Scientist: The target is an aminotransferase class I/class II large domain-containing protein from Brassica.

Its sequence is: MFLKDKTDLAYYKLKSIPSLTCYMKPAACTFFWTELNLSSFVDIEDDDDFCEKLATEENLVLLPGIAFILKNWVRHSIDMDTPTLEDAFDRLESFCDRHSISGETPRKAVNGVN

The starting minibinder is: MSEKIKKEIEEIIEFLEAYQAGKVKPPSPSGAIQELFAFGVEYSEETLSKALRALKKLLKKLN

The two are predicted to dock like this:
Amino acid sequence: MFLKDKTDLAYYKLKSIPSLTCYMKPAACTFFWTELNLSSFVDIEDDDDFCEKLATEENLVLLPGIAFILKNWVRHSIDMDTPTLEDAFDRLESFCDRHSISGETPRKAVNGVN
Amino acid sequence: MSEKIKKEIEEIIEFLEAYQAGKVKPPSPSGAIQELFAFGVEYSEETLSKALRALKKLLKKLN
């Protein structure tokens, strides 16, 4: 079964996206949840706003947590082939970087020697 | 994106609308619907309205 490989990939990719926090590695599931660090964004108001803008800008669909009474969480699907999943995380990282406050710790935003 | 996620959003909307109307029993074994009850959540009228609005807005973008 290849589902474990996809959950491992998702978990490792999410470590590169500091505006999303995955509290537990999903078991054999086709989805998982992350908490949005809304204070890390310049212009994202809540999970509904996050999912709407993400779908518009990157053609990527995550489910807003408000639909599950989990305000400021989002649900990721991993029910797709590995190249599609990698592309999805690349789009997600790009989106989150683009909307992030530069002072929150993005490695790309700091050229610093200090 | 995928036909699967669009269908799942539609199923959740249908369930929440029935729930809002007081017409649903404990959910059948759909993964998304089981998820709702596994979190042990209680829907208020306001929260249910917000949930439906968010899902319908997202579904519109998939069309």
């Amino acid at each position: 079964m290849f589902l474990k490989d996809k959950t491992d990939l998702a978990y490792y990719k999410l470590k590169s996206i500091p505006s999303l926090t995955c509290y537990m590695k999903p078991a054999a599931c086709t989805f998982f949840w992350t908490e949005l660090n809304l204070s890390s964004f310049v212009d994202i108001e809540d999970d509904d706003d996050f999912c709407e803008k993400l779908a518009t800008e990157e053609n990527l669909v995550l489910l807003p947590g408000i639909a599950f009474i989990l305000k400021n969480w989002v649900r990721h699907s991993i029910d797709m082939d590995t190249p599609t999943l990698e592309d999805a995380f690349d789009r997600l990282e790009s989106f989150c970087d683009r909307h992030s406050i530069s002072g929150e710790t993005p490695r790309k935003a700091v050229n610093g020697v200090n | 994106m995928s036909e699967k996620i669009k269908k799942e959003i539609e199923e959740i909307i249908e369930f929440l609308e029935a729930y809002q109307a007081g017409k649903v029993k404990p959910p059948s074994p759909s993964g998304a619907i089981q998820e709702l009850f596994a979190f042990g959540v209680e829907y208020s009228e306001e929260t249910l309205s917000k949930a439906l609005r968010a899902l319908k807005k997202l579904l519109k973008k998939l069309n």

All structures and outcomes here come from computation rather than measurement.

In the first mutant, the binder's edits are tyrosine 43 to phenylalanine in a loop and lysine 57 to glutamine in helix 3. What happens?

Colleague: Predicted binding is greatly reduced, with no reliable placement on the target. In the starting design, our reference, Tyr43 hydrogen-bonds to the backbone of target Ala67, and Lys57 forms salt bridges with target Asp48 and Glu52. The edits remove both the hydroxyl and the charge, so either loss could matter.

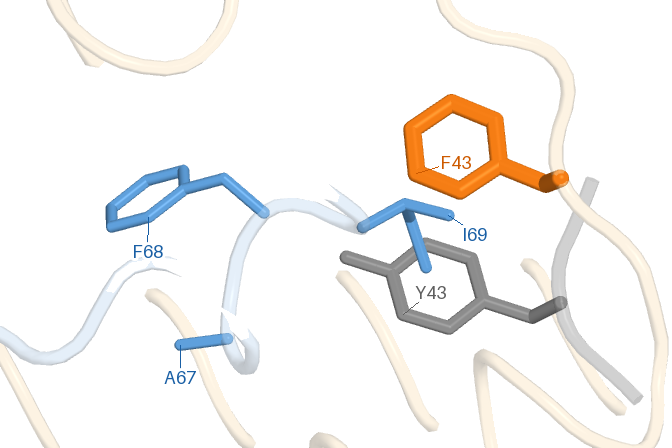
Tyrosine 43 to phenylalanine, with the old side chain gray, the new one orange, and target Ala67, Phe68 and Ile69 blue. Dashes in these pictures mark polar contacts in a single prediction; the text counts only contacts that most of the models share.

Scientist: What about phenylalanine 39 to valine in helix 2, with alanine 54 to lysine in helix 3?

Colleague: That scores far below the reference and yields no dependable complex. Phe39 rests against target Leu70, and Ala54 against target Asp48. Valine may lack reach, or lysine may crowd its site despite the attractive charge nearby.

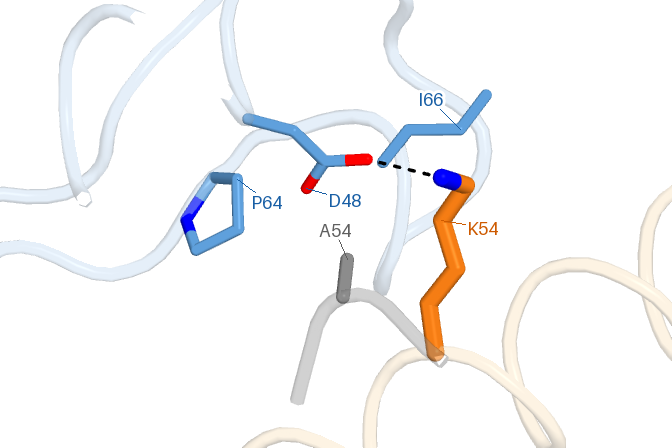
Alanine 54 to lysine, beside target Asp48, Pro64 and Ile66.

Scientist: And serine 2 to asparagine, in the binder's opening loop?

Colleague: Predicted binding is essentially unchanged, so the reference stays. Ser2 has no consistent partner, and asparagine only grazes target Asp79, suggesting a peripheral position. Binder Ala32 gains contact with target Phe68, without evident benefit.

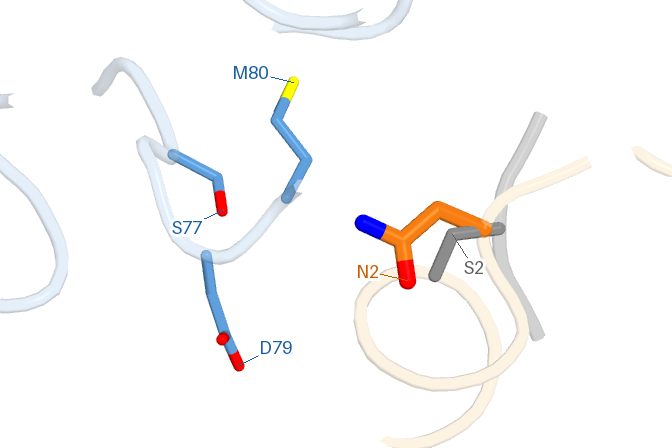
Serine 2 to asparagine, with target Ser77, Asp79 and Met80.

Scientist: How does alanine 54 to glycine fare?

Colleague: It scores about level with the reference and is not kept. Without the methyl group, contact with target Asp48 fades. Binder Lys57 loses its salt bridges, but binder Lys50 pairs with target Asp46 and Asp48 and meets Ile66, which may compensate.

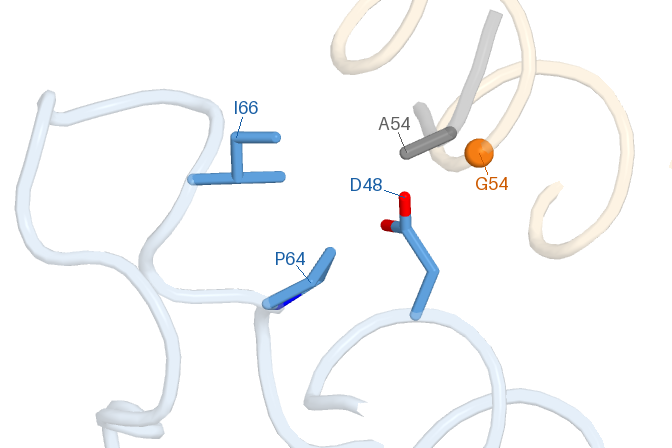
Alanine 54 to glycine, near target Asp48, Pro64 and Ile66.

Scientist: In helix 1, what does isoleucine 5 to serine do?

Colleague: Predicted affinity is about the same, leaving the reference in place. Ile5 lies against target Val61 and Leu63, while the smaller serine reaches only Val61. Meanwhile, binder Leu58 shifts from target Val61 to Cys51, and binder Lys61 trades a hydrogen bond to target Thr56 for a salt bridge with Glu52.

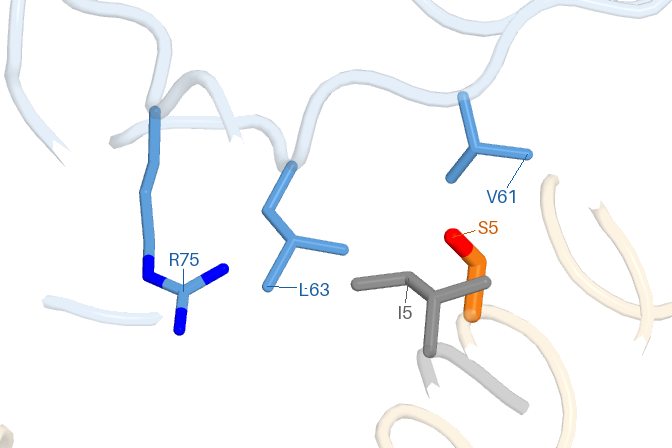
Isoleucine 5 to serine, with target Val61, Leu63 and Arg75.

Scientist: Take glutamate 8 to asparagine in helix 1, plus glutamate 42 to aspartate in a loop.

Colleague: The predicted effect is strongly negative, and the binder's position becomes uncertain. Glu8 forms a salt bridge with target Arg75, which neutral asparagine cannot do, while Glu42 only brushes target Ile69. Neither edit can be singled out as the cause.

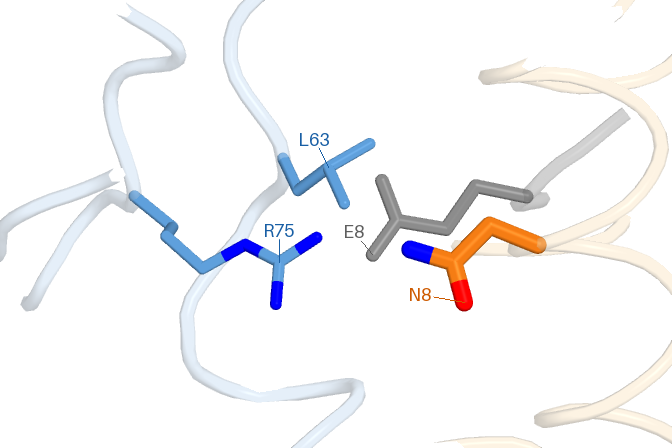
Glutamate 8 to asparagine, beside target Leu63 and Arg75.

Scientist: What comes of isoleucine 5 to arginine, with leucine 58 to serine in helix 3?

Colleague: Predicted affinity is far lower, and no convincing bound arrangement emerges. Both original side chains meet target Val61. Introducing a charge while shortening another side chain plausibly leaves this hydrophobic patch poorly covered.

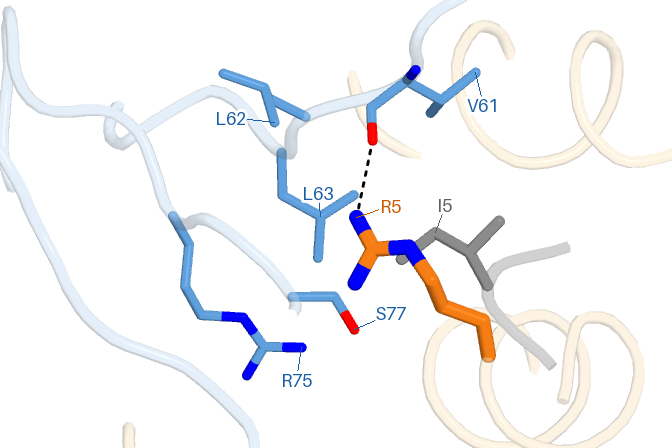
Isoleucine 5 to arginine, among target Val61, Leu62, Leu63, Arg75 and Ser77.

Scientist: And glycine 31 to serine in helix 2, with leucine 62 to isoleucine in helix 3?

Colleague: Predicted binding is improved, and both edits enter the reference. Ile62 keeps leucine's hydrophobic contact with target Val61, while position 31 has no stable partner before or after. Binder Lys61 newly touches target Ala55, but the contacts do not clearly explain the gain.

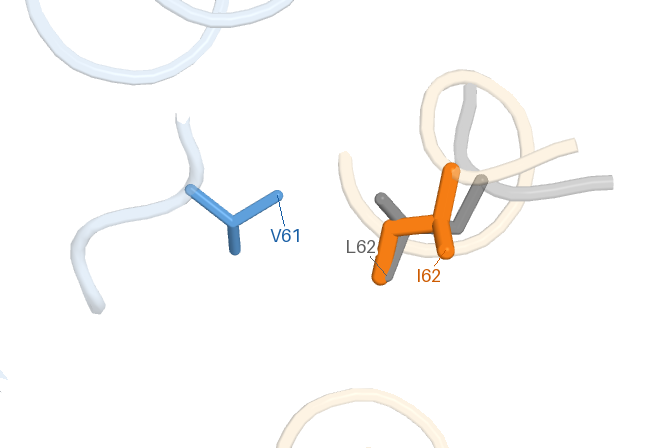
Leucine 62 to isoleucine, next to target Val61.

Scientist: From there, what about leucine 36 to alanine in helix 2 and glutamate 42 to phenylalanine?

Colleague: The pair is expected to reduce affinity. Ala36 still meets target Phe68, though with less hydrophobic surface to offer, and Phe42 merely skims target Ile69. Binder Glu35 also loses contact with target Phe68 and Arg75. Thinner packing around that aromatic ring may contribute.

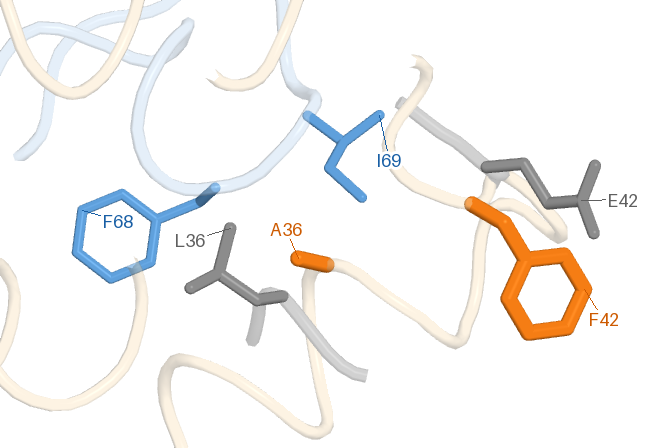
Leucine 36 to alanine and glutamate 42 to phenylalanine near target Phe68 and Ile69, with the old binder overlaid on the new pose.

Scientist: How about isoleucine 9 to aspartate in helix 1, with lysine 57 to asparagine?

Colleague: This mutant scores far below the reference, with no trustworthy pose. Aspartate puts a charge where Ile9 covers hydrophobic target Leu63, and asparagine removes the charge facing target Asp48 and Glu52. Either could be costly.

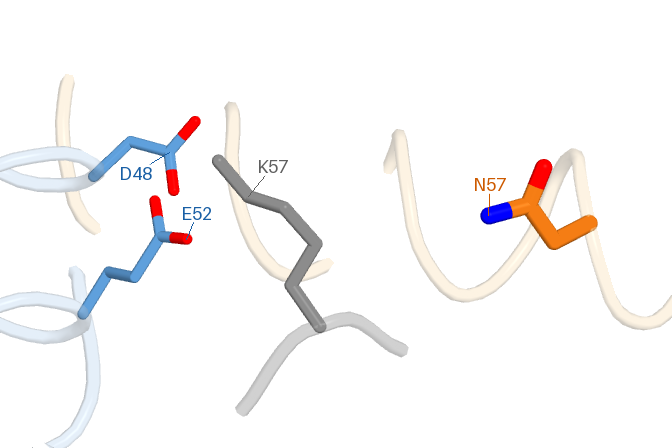
Lysine 57 to asparagine near target Asp48 and Glu52, with the mutant overlaid on the earlier design's pose.

Scientist: What does lysine 4 to phenylalanine do in helix 1?

Colleague: Predicted affinity is lower. Lys4 forms a salt bridge with target Asp79, whereas the uncharged ring finds no lasting partner, which probably contributes. Binder Glu35 and Phe39 also lose contact with target Phe68, and Glu35 its bridge to target Arg75.

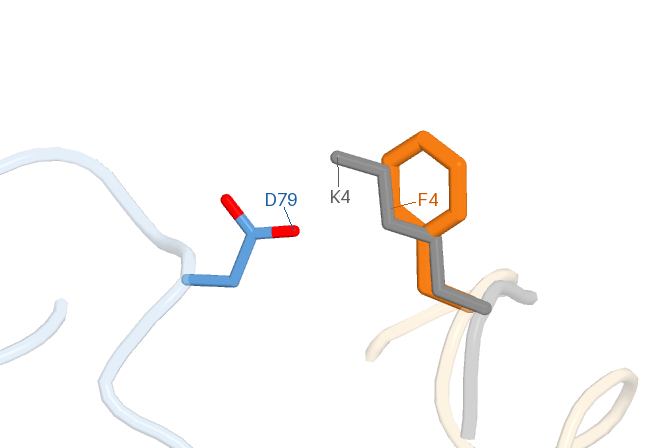
Lysine 4 to phenylalanine, beside target Asp79.

Scientist: Consider lysine 50 to isoleucine and alanine 54 to valine, both in helix 3.

Colleague: Together they are expected to enhance affinity, and this becomes the reference. Ile50 settles against target Ile66, which lysine only grazed, and Val54 reaches beyond target Asp48 to Pro64 and Ile66. Binder Lys61 also bridges to target Glu52. These gains apparently outweigh Glu35 and Phe39 leaving target Phe68, and Glu35 parting from target Arg75.

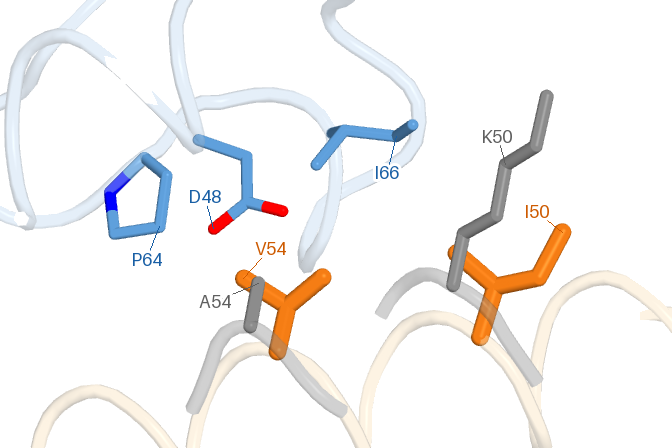
Alanine 54 to valine and lysine 50 to isoleucine, with target Asp48, Pro64 and Ile66.

Scientist: What follows from glutamate 8 to leucine with isoleucine 50 to valine?

Colleague: The predicted effect is roughly neutral, and neither is kept. Val50 still contacts target Ile66. Leu8 gives up the salt bridge, only brushing target Arg75 and Leu63, so that charge pair seems dispensable here.

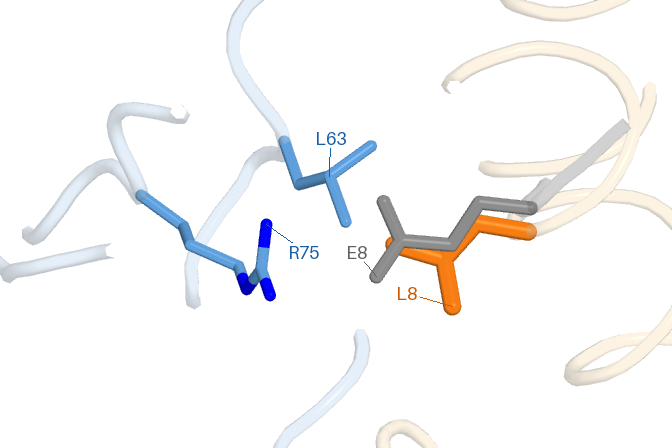
Glutamate 8 to leucine, near target Leu63 and Arg75.

Scientist: And methionine 1 to leucine at the binder's tip, with valine 54 to asparagine?

Colleague: Predicted binding is sharply reduced, without a reliable complex. Met1 hardly reaches target Leu60, whereas Val54 sits against target Asp48, Pro64 and Ile66. A polar amide in that largely nonpolar spot is the likelier problem, though it is not isolated.

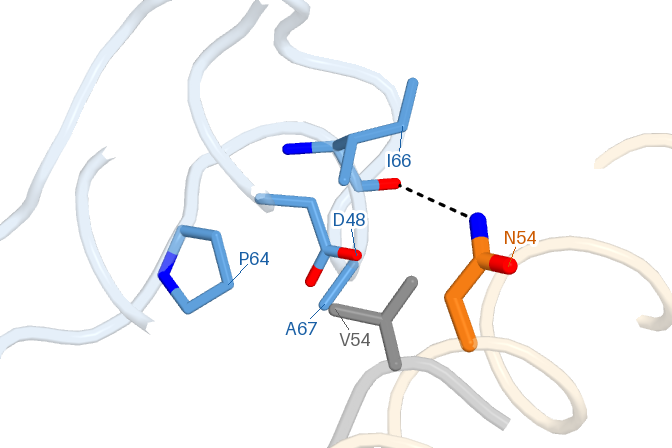
Valine 54 to asparagine, among target Asp48, Pro64, Ile66 and Ala67.

Scientist: What about leucine 58 to isoleucine?

Colleague: The predicted effect is negative. Leu58 spans target Cys51 and Val61, but isoleucine retains only Cys51, and binder Lys61 loses its bridge to target Glu52. Branching closer to the backbone seems to fit less well, despite similar hydrophobicity.

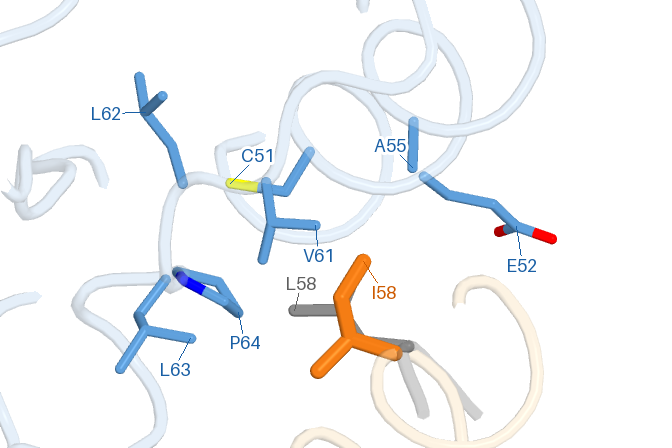
Leucine 58 to isoleucine, with target residues including Cys51, Glu52 and Val61.

Scientist: How does phenylalanine 39 to arginine fare?

Colleague: Predicted affinity is higher, making this the reference. Phe39 has no steady partner by this stage, whereas arginine hydrogen-bonds to the backbone of target Phe68 and Ile69 and lies against Leu70. Its length and hydrogen-bond donors probably suit that stretch. Binder Ser31 also gains a hydrogen bond to target Arg75, while binder Ala32 and Ile33 meet target Arg75 and Phe68, respectively.

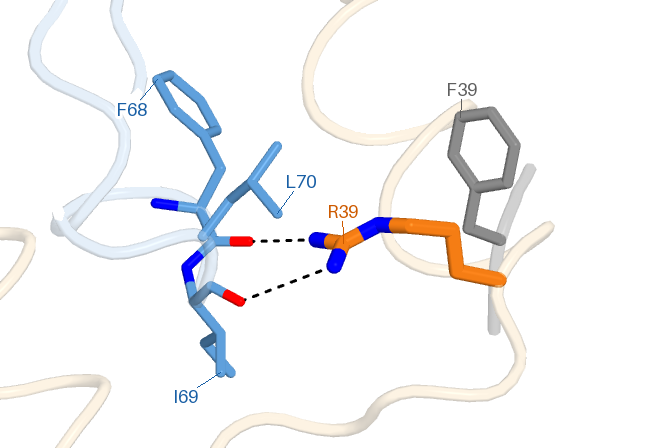
Phenylalanine 39 to arginine, beside target Phe68, Ile69 and Leu70.

Scientist: And arginine 39 to isoleucine, with leucine 58 to isoleucine?

Colleague: That scores far below the reference. Ile39 cannot make arginine's hydrogen bonds and finds no stable contact, while Ile58 again misses target Val61. Binder Ser31 and Ala32 lose their contacts too. New ones from Lys4 to target Asp79 and Lys61 to target Thr56 evidently do not compensate.

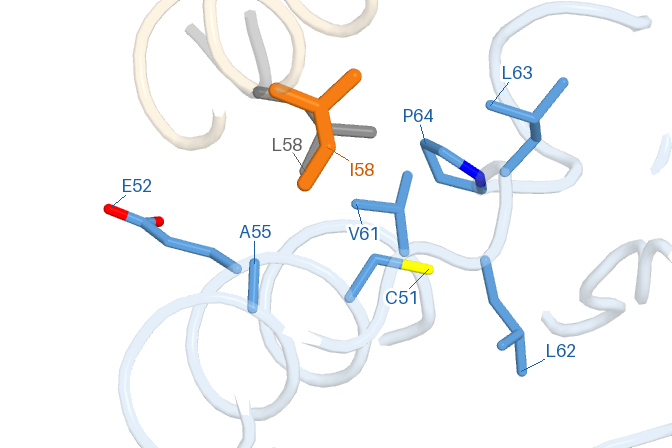
Leucine 58 to isoleucine, amid target residues including Cys51, Ala55 and Val61.

Scientist: Which design is best overall?

Colleague: The one carrying glycine 31 to serine, phenylalanine 39 to arginine, lysine 50 to isoleucine, alanine 54 to valine and leucine 62 to isoleucine. It scores far above the start, with a confidently predicted interface.

Its sequence is: MSEKIKKEIEEIIEFLEAYQAGKVKPPSPSSAIQELFARGVEYSEETLSIALRVLKKLLKKIN

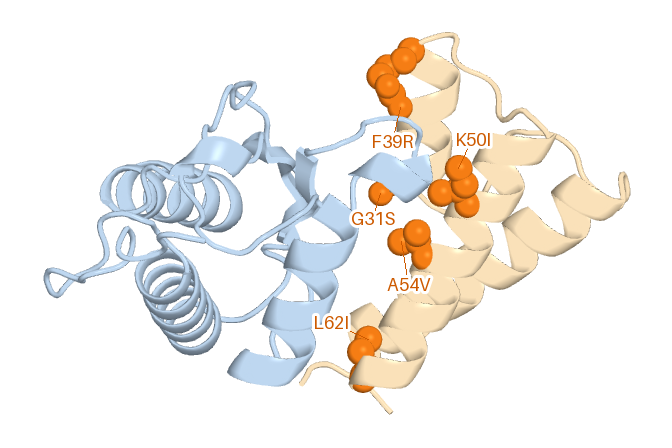
The final complex, with the target pale blue, the binder pale orange, and side chains differing from the start as orange spheres.

Scientist: So what does this target want from a binder?

Colleague: The predictions favor hydrophobic coverage: binder Ile5, Ile9, Leu58 and Ile62 over the target's Val61 and Leu63 patch, Leu36 on target Phe68, and branched nonpolar residues at 50 and 54 against target Ile66. They also favor hydrogen-bond donors, Arg39 and Tyr43, reaching the target backbone from Ala67 to Ile69. Positive charges complement the acidic sites, with Lys4 facing target Asp79 and Lys57 facing target Asp48 and Glu52.

They disfavor phenylalanine at 4 and isoleucine at 58. On evidence from paired edits only, they also argue against charges at 5 or 9, lysine or asparagine at 54, shorter side chains at 36 or 39, and removing the hydroxyl at 43 or the charge at 57.